Biochemist: This site on the Lcl C-terminal domain-containing protein from an Oceanospirillaceae bacterium combines a leucine-rich helix, exposed aromatic rings and scattered charges. How does a small helical binder cover the greasy parts while satisfying the polar groups around them?

The target sequence is: MDMRNKLLNRLLANTSALIISSLLATSASAVVDKAPACPDVFANTPLSLQYHDNGNGTITDQETGYTWFRCSAGQVWSDGRCKGRAILRNFDDAQAWAAQAQVANLSNWRIPEIDEMSSIIEKDCRSPAVDINAFPGIEPESYWSNKDNFWSSSMAWSLFFFKGDYYSQQGKVFELRFMLIEDK

The starting 68-residue minibinder is: MKLKVSQEKFFEVMDEIDEENMTLEDFMELLEEEIEEVLGEEYTEEQKEFLKQQFQFQFQFWKEMKEQ

Folding the sequences together gives this model.
Amino acid sequence: MDMRNKLLNRLLANTSALIISSLLATSASAVVDKAPACPDVFANTPLSLQYHDNGNGTITDQETGYTWFRCSAGQVWSDGRCKGRAILRNFDDAQAWAAQAQVANLSNWRIPEIDEMSSIIEKDCRSPAVDINAFPGIEPESYWSNKDNFWSSSMAWSLFFFKGDYYSQQGKVFELRFMLIEDK
Amino acid sequence: MKLKVSQEKFFEVMDEIDEENMTLEDFMELLEEEIEEVLGEEYTEEQKEFLKQQFQFQFQFWKEMKEQ
């Protein structure tokens, strides 16, 4: 009867909180017959020599010179890991949040460019498509870049970390996660 | 008027629907029917088309994750 209204209203509503008990995902029907998961590939391996661990929740990619926060924005680096939930913001609010962020005793943060985000993508594993020894807080979901769509002011570039695919037509109204990179 | 949409919420809702074999065409048919009833005349046709395009993309992302 009203299943149609439930779908779109649920997709747009922020106020109707369903009680979501913590998921006990008992052996779901997930079949992995493609590229392996990066967490499995990088399990029990040392941090790549490409990265220099700064010891404060940031990491420097020595091939590019970029310094990154190792977690998603909104998480806290503590006890050698990313804790807490990532925050989600629309495109403009994410840029503003990053510009005002005080993280790891640094205040010169920004959202990365799409090319900078592409530079940390692993090509032979996925879910998320990153070296989890360097970036343990990245989720296999879409993240904002700082790049506007040239043809439309309502869209911007994002990267889908599930497979590492970037996308130029993400509507800016969507709330997504984002990373922090040091603005030099 | 500000809409609050997120990919996280989209995936959560789609997972709860528990529709095996829902195709993109099935999803878009439901969305077409609902967009006029829910958004009505408060949104322009251009805004409605934009939202449909965006939800189409999110459905494709969700299907990609489910098929892996």
């Amino acid at each position: 009867m009203d299943m149609r209204n439930k779908l779109l209203n649920r997709l747009l509503a922020n106020t109707s909180a369903l009680i979501i008990s913590s998921l006990l995902a008992t052996s779901a029907s997930a079949v992995v017959d493609k590229a392996p998961a990066c967490p499995d590939v990088f399990a029990n391996t040392p941090l790549s020599l490409q990265y220099h661990d700064n010891g404060n929740g940031t990491i420097t990619d020595q091939e590019t010179g970029y310094t990154w926060f190792r977690c998603s924005a909104g998480q806290v680096w503590s006890d050698g890991r990313c804790k807490g939930r990532a925050i989600l913001r629309n495109f403009d609010d994410a840029q503003a949040w990053a510009a005002q962020a005080q993280v790891a005793n640094l205040s010169n943060w920004r959202i990365p460019e799409i090319d900078e985000m592409s530079s940390i993508i692993e090509k032979d594993c996925r879910s998320p498509a990153v070296d989890i020894n360097a970036f343990p807080g990245i989720e296999p979901e879409s993240y904002w870049s700082n790049k506007d769509n040239f043809w439309s002011s309502s869209m911007a570039w994002s990267l889908f970390f599930f497979k590492g695919d970037y996308y130029s037509q993400q509507g800016k109204v969507f709330e997504l996660r984002f990373m922090l990179i040091e603005d030099k | 008027m500000k809409l609050k949409v997120s990919q996280e919420k989209f995936f959560e809702v789609m997972d709860e629907i528990d529709e095996e074999n829902m195709t993109l065409e099935d999803f878009m048919e439901l969305l077409e029917e609902e967009i006029e009833e829910v958004l009505g005349e408060e949104y322009t046709e251009e805004q409605k088309e934009f939202l449909k395009q965006q939800f189409q993309f999110q459905f494709q992302f969700w299907k990609e994750m489910k098929e892996q």

Structural biologist: We can follow its mutations, comparing each step with the best design so far, the template. All structures and changes in binding here come from computation, not measurement.

Biochemist: Start with the binder's Gln54 to Asn and Glu64 to Lys, both in helix 3.

Structural biologist: Gln54 hydrogen-bonds to the target backbone at Gln169 and Gly171, while Glu64 forms a salt bridge with target Lys163. The variant is predicted to bind far worse, so the template stays. No reliable binding position emerges. Shortening the amide and reversing the charge could each be responsible.

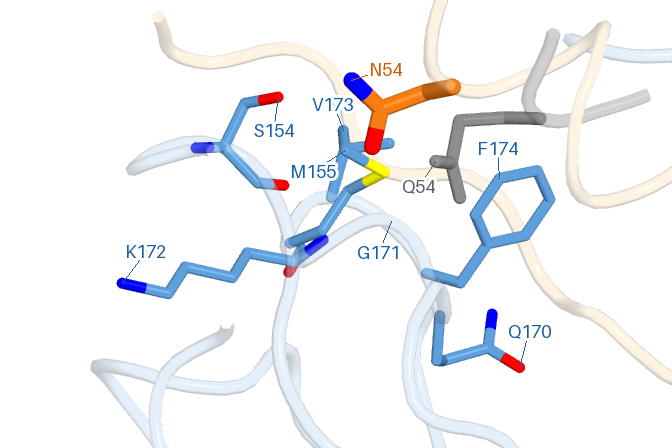
Gln54 to Asn near target Gln170, Gly171 and Phe174, with the old side chain gray, the new one orange and target residues blue. Only one of the repeated predictions is pictured each time, with dashes for its possible hydrogen bonds; the discussion ignores those that don't recur across predictions.

Biochemist: What about Glu19 to Lys with Gln68 to Asp?

Structural biologist: Loop residue Glu19 has no lasting partner. Gln68, at the binder's tail, touches target Lys34 and Phe162 and hydrogen-bonds to Arg126. This design outperforms in silico and becomes the template. Asp68 forms a salt bridge with Arg126, while Lys19 stays unengaged. The new charge pair is the likelier cause, though neither mutation is tested alone.

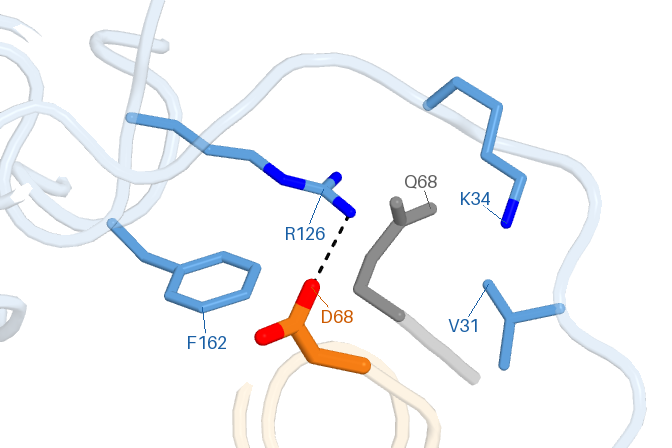
Gln68 to Asp beside target Lys34, Arg126 and Phe162.

Biochemist: And Val5 to Ile with Phe61 to Leu?

Structural biologist: Val5, in the opening loop, rests on target Phe174 and pairs its backbone with Glu175. Phe61, in helix 3, meets target Phe160 and Tyr167. Predicted binding is far better, and both mutations enter the template. Ile5 keeps those contacts and also reaches target Leu12, and Leu61 retains both aromatic partners. A snugger hydrophobic fit at either position may explain it.

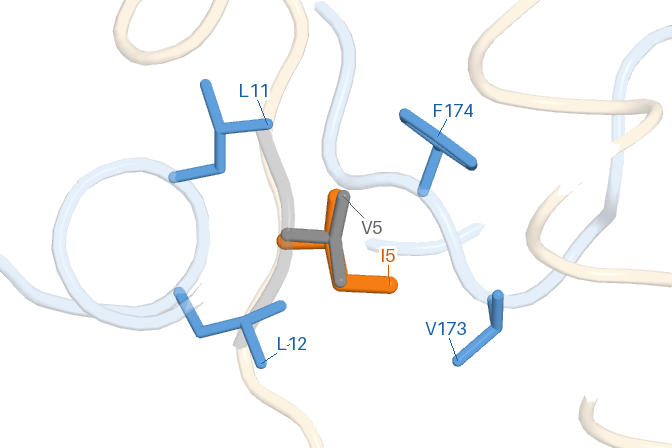
Val5 to Ile among target Leu11, Leu12, Val173 and Phe174.

Biochemist: How do Lys9 to Arg and Asn21 to Ser fare?

Structural biologist: Lys9, in helix 1, only grazes the target around Arg10, and loop residue Asn21 has no regular partner. Predicted binding is essentially unchanged, and so is the template. Arg9 hydrogen-bonds to the backbone of target Arg10, but the neighboring positive charges may cancel any benefit. Ser21 remains free.

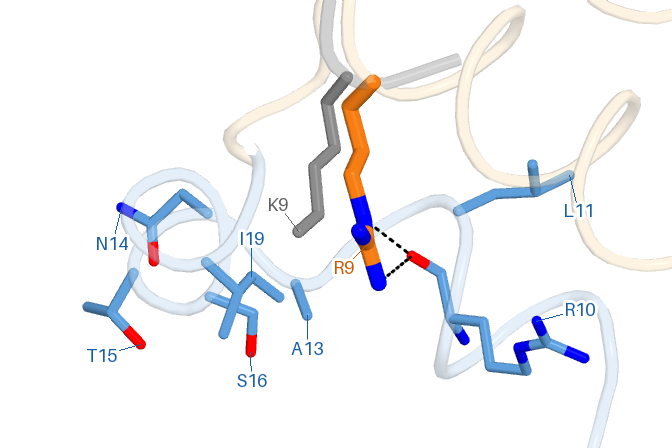
Lys9 to Arg near target Arg10, Leu11 and Ala13.

Biochemist: Then Glu8 to Asp with Leu39 to Tyr?

Structural biologist: Glu8, in helix 1, forms salt bridges with target Arg85 and Arg177. Leu39, in helix 2, touches target Leu8. The pair performs about the same in silico and is not kept. The shorter Asp8 holds Arg177 but loses Arg85, and Tyr39 meets target Leu12 as the binder shifts. Fresh hydrophobic contacts may offset the losses.

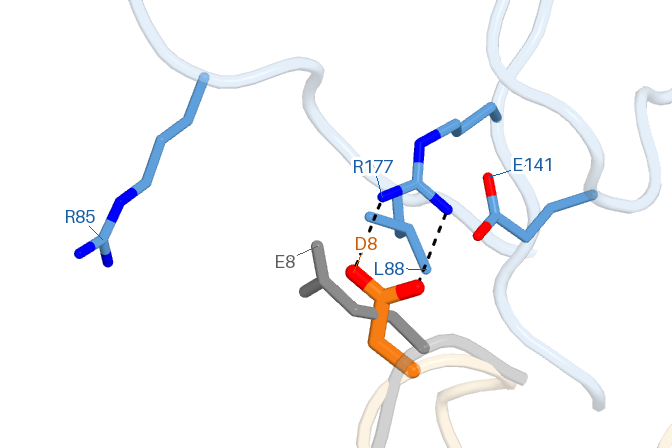
Glu8 to Asp beside target Arg85, Leu88 and Arg177.

Biochemist: What happens with Phe55 to Arg and Phe57 to Thr?

Structural biologist: Both sit in helix 3. Phe55 nestles against target Leu8, Leu11 and Phe174, and Phe57 lies along Tyr167, Gln169 and Gln170. The variant underperforms badly in silico and is dropped. The binder moves, and although both new side chains hydrogen-bond to the target backbone, Arg55 loses Leu8 and Phe174, and Thr57 loses Gln170. Those bonds probably cannot repay the lost aromatic packing, especially with a charge entering a greasy patch.

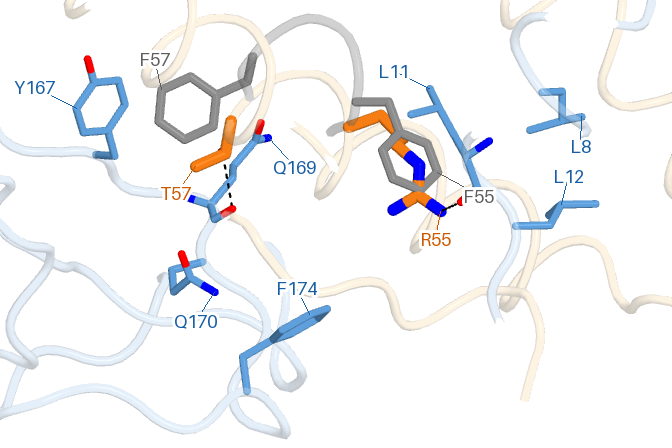
Phe55 to Arg and Phe57 to Thr, with target Leu8, Leu11, Tyr167, Gln169 and Phe174.

Biochemist: Consider Lys4 to Asn and Glu67 to Arg.

Structural biologist: Lys4, in the opening loop, leans on target Glu175, while Glu67, late in helix 3, holds nothing consistently. The prediction hardly moves, so the template stands. Asn4 still touches Glu175 and Arg67 finds no partner, suggesting that neither original charge is essential.

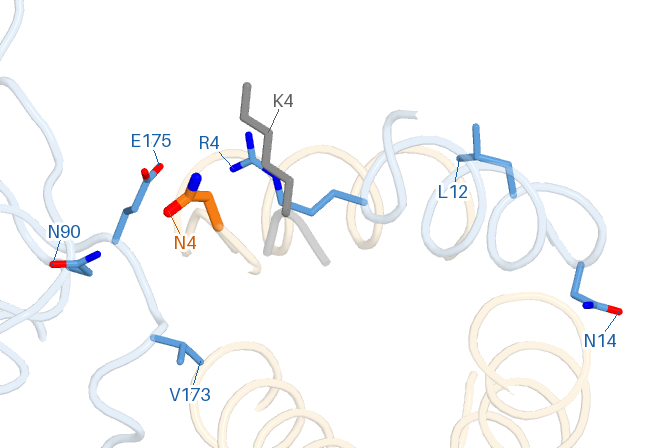
Lys4 to Asn near target Leu12, Asn14 and Glu175.

Biochemist: And Glu16 to Gln with Asp26 to His?

Structural biologist: Glu16, in helix 1, makes a salt bridge with target Arg10. Asp26, in helix 2, does not engage the target. This variant is predicted to bind about equally well and is set aside. Gln16 hydrogen-bonds to Arg10 and His26 stays free, so a neutral partner seems adequate for that arginine.

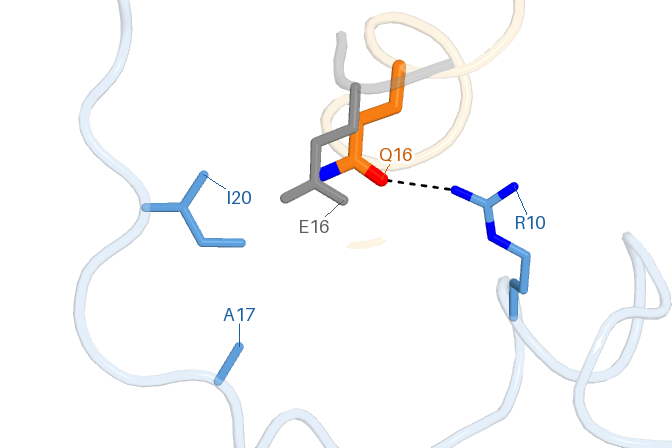
Glu16 to Gln beside target Arg10, Ala17 and Ile20.

Biochemist: What of Lys4 to Glu together with Gln54 to Asn?

Structural biologist: Lys4 contacts target Glu175, and Gln54 bonds to the backbone at Gln169 and Gly171. The combination is predicted to bind worse and is discarded. Glu4 leaves Glu175, perhaps repelled, and Asn54 keeps the Gly171 bond but loses Gln169. Both variants carrying Asn54 do poorly, which hints that glutamine's reach matters, although each has another mutation.

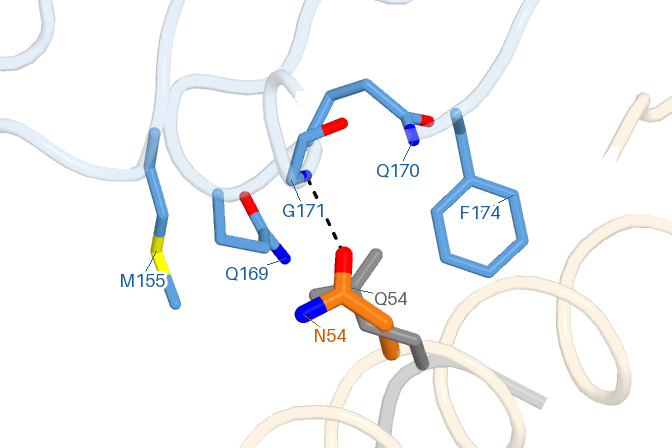
Gln54 to Asn beside target Gln169, Gly171 and Phe174.

Biochemist: Take Val38 to Leu and Phe50 to Lys.

Structural biologist: Val38, in helix 2, sits against target Leu8 and Asn9. Phe50, in helix 3, covers target Ser154, Met155 and Gly171. The design underperforms in silico, leaving the template in place. Neither replacement keeps a stable contact. Lysine is probably a poor substitute for a broad nonpolar ring, and leucine may not fit valine's niche.

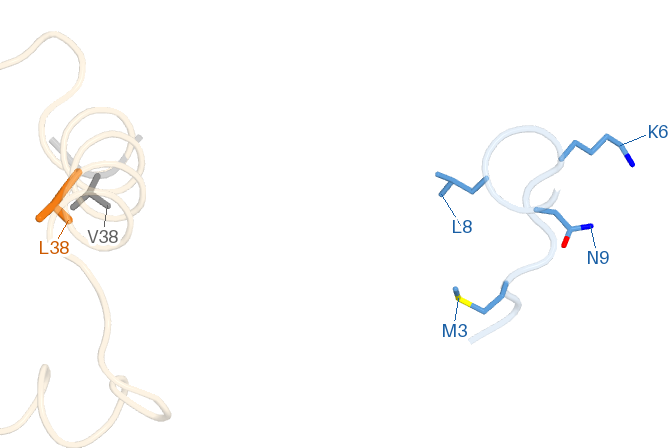
Val38 to Leu near target Lys6, Leu8 and Asn9.

Biochemist: How about Phe57 to Trp with Asp68 to Asn?

Structural biologist: Phe57 spans target Tyr167, Gln169 and Gln170, and Asp68 pairs with Arg126. Predicted binding gets worse, so neither is adopted. Trp57 touches only Tyr167, and Asn68 trades the salt bridge for a hydrogen bond. That fits the earlier hint that a negative charge helps here, but the bulkier ring could also be to blame.

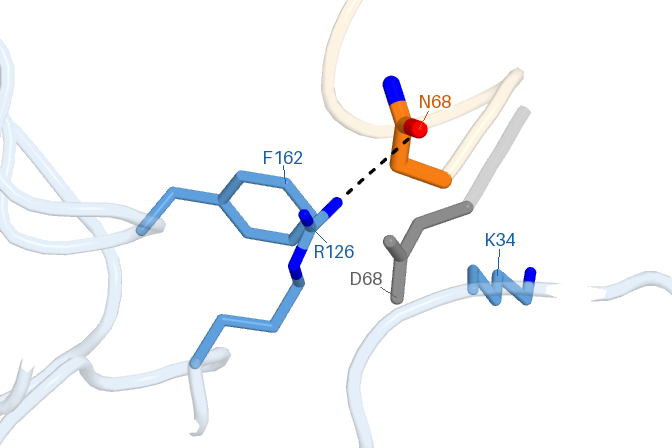
Asp68 to Asn beside target Lys34, Arg126 and Phe162.

Biochemist: And Phe27 to Leu with Met65 to Phe?

Structural biologist: Phe27, in helix 2, contacts target Leu7. Met65, in helix 3, lies against target Phe160 and Phe162. The pair underperforms in silico and is not retained. Leu27 just brushes Leu7, while Phe65 keeps methionine's partners and adds target Pro140. The binder shifts, and its Gln7 loses packing against target Ser142. A rigid ring may fit less easily than flexible methionine.

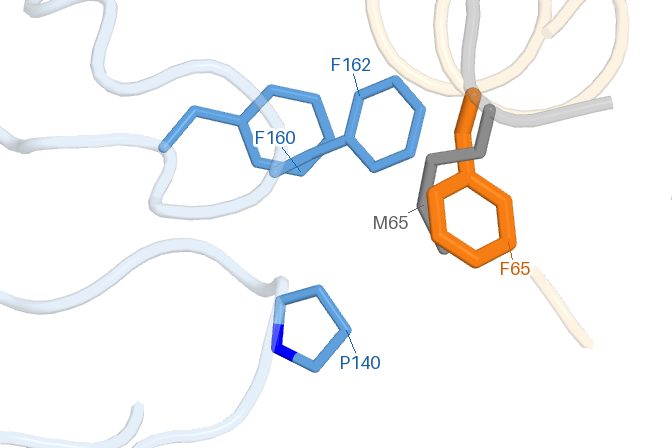
Met65 to Phe among target Pro140, Phe160 and Phe162.

Biochemist: What do Gln7 to Leu and Phe57 to Tyr do?

Structural biologist: Gln7, in helix 1, hydrogen-bonds to both the side chain and backbone of target Ser142. Phe57 lines the stretch from target Tyr167 to Gln170. The variant is predicted to bind far worse, and the template holds. The binder's Leu7 cannot make those side-chain bonds and meets target Phe174 instead, while Tyr57 keeps only Tyr167. The binder slides, breaking its Glu8 bridge to Arg177. Losing a polar anchor is plausible, but tyrosine may contribute.

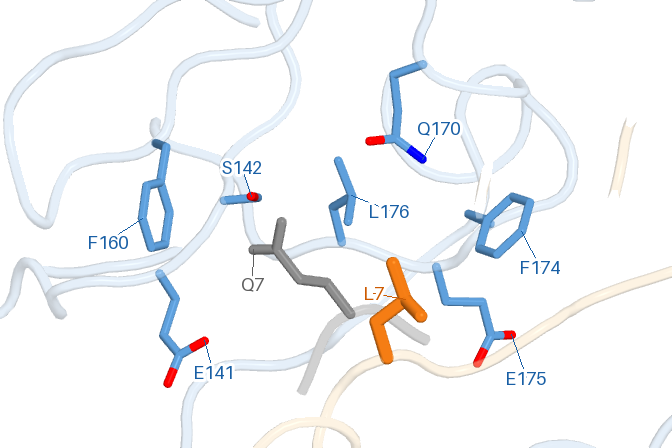
Gln7 to Leu near target Ser142, Phe174, Glu175 and Leu176.

Biochemist: Now Met22 to Val and Phe27 to Lys?

Structural biologist: Loop residue Met22 has no persistent partner, and Phe27 rests on target Leu7. The result is comparable in silico, so the template is unchanged. Val22 stays free and Lys27 scarcely reaches Leu7, but the binder's Ile17 and Leu31 take up that contact. The ring at 27 looks dispensable, which points toward Phe65 in the earlier pairing.

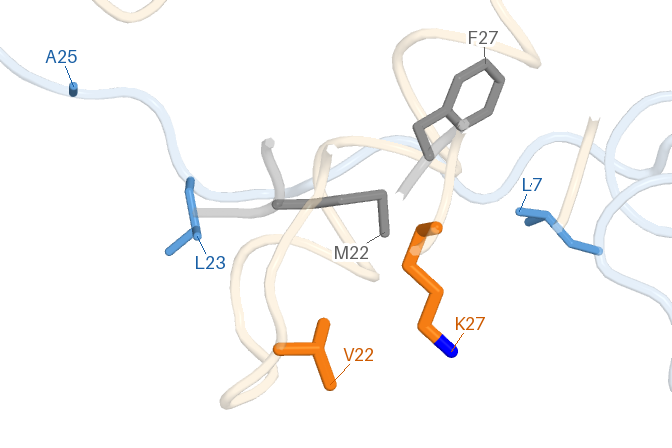
Phe27 to Lys and Met22 to Val, with target Leu7, Leu23 and Ala25.

Biochemist: And Asp26 to Asn with Gln58 to Asn?

Structural biologist: Asp26 is unengaged, while Gln58, in helix 3, hydrogen-bonds to target Gln170 and touches Phe174. Predicted binding stays level, and neither is carried forward. Asn26 remains free, and Asn58 keeps Phe174 without the hydrogen bond, which therefore seems to add little.

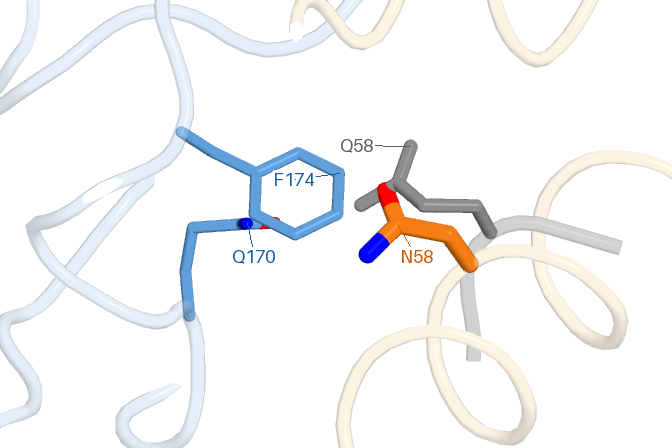
Gln58 to Asn beside target Gln170 and Phe174.

Biochemist: What about Glu16 to Leu and Glu37 to Gln?

Structural biologist: Glu16 forms a salt bridge with target Arg10, and Glu37, in helix 2, does so with target Lys6. The variant roughly matches the template in silico without replacing it. Both contacts disappear. Perhaps water competes well enough for these charges that pairing them gains little.

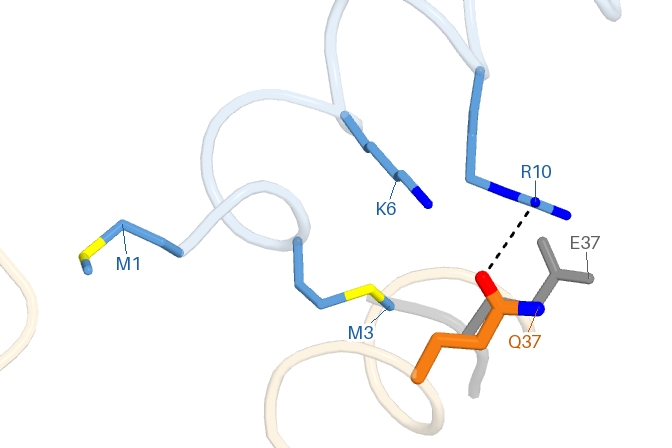
Glu37 to Gln near target Met3, Lys6 and Arg10.

Biochemist: Then Ser6 to Asn with Leu61 to Val?

Structural biologist: Ser6, in the opening loop, touches target Glu175, and Leu61 contacts Phe160 and Tyr167. There is no appreciable predicted change, so the template remains. Asn6 gains a hydrogen bond to Glu175, while the smaller Val61 loses Tyr167. These effects may balance, or both may be minor.

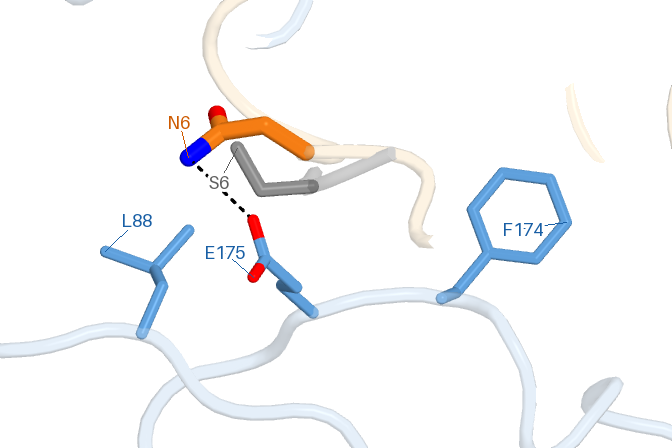
Ser6 to Asn beside target Leu88, Phe174 and Glu175.

Biochemist: And Glu37 to Asp with Leu39 to Ile?

Structural biologist: Glu37 pairs with target Lys6, and Leu39 leans on target Leu8. The design is predicted to bind much like the template, which stays. Asp37 preserves the salt bridge, while Ile39 only skims target Leu8 and Leu12. This end of helix 2 appears tolerant.

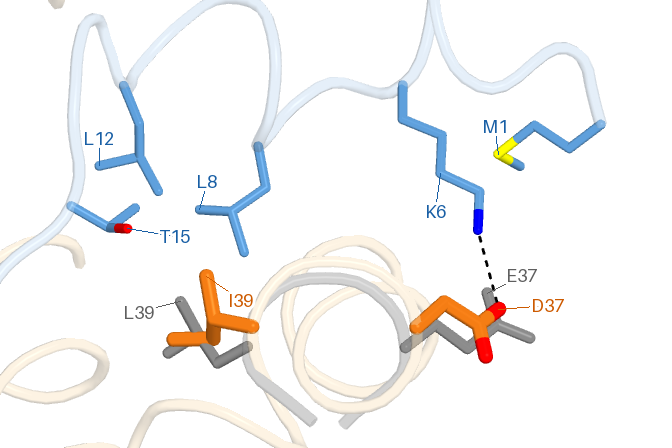
Glu37 to Asp and Leu39 to Ile, with target Lys6, Leu8 and Leu12.

Biochemist: Which design comes out best overall?

Structural biologist: The one carrying Val5 to Ile, Glu19 to Lys, Phe61 to Leu and Gln68 to Asp. It is predicted to bind far better than the start, with a confidently modelled interface.

Its sequence is: MKLKISQEKFFEVMDEIDKENMTLEDFMELLEEEIEEVLGEEYTEEQKEFLKQQFQFQFQLWKEMKED

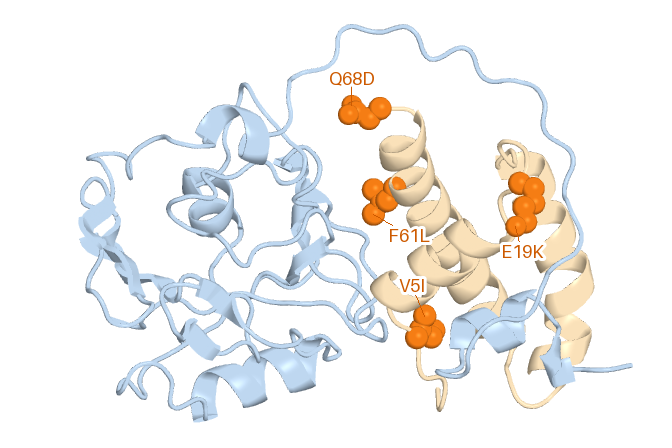
The whole final complex, with the target pale blue, the binder pale orange and side chains that differ from the start as orange spheres.

Biochemist: So what does this target want from a binder?

Structural biologist: The predictions favor close hydrophobic packing with well-placed polar anchors, though paired mutations leave individual contributions uncertain. The binder's Ile5 and Phe55 cover the target's helical leucines and Phe174, with Val38 beside target Leu8. Phenylalanine suits binder positions 50 and 57, while aliphatic Leu61 and flexible Met65 suit the aromatic patch around target Phe160.

The favored anchors are binder Gln7 at target Ser142, Gln54 at the backbone of Gln169 and Gly171, and Asp68 at Arg126, probably joined by Glu64 at Lys163. Binder positions 16, 26, 27, 37, 39 and 58 look more forgiving.

The predictions argue against charges at binder positions 50 and 55, larger rings at 57, a ring at 65, and shortening or removing the anchoring glutamines. An added hydrogen bond seems a poor trade for hydrophobic packing that already fits.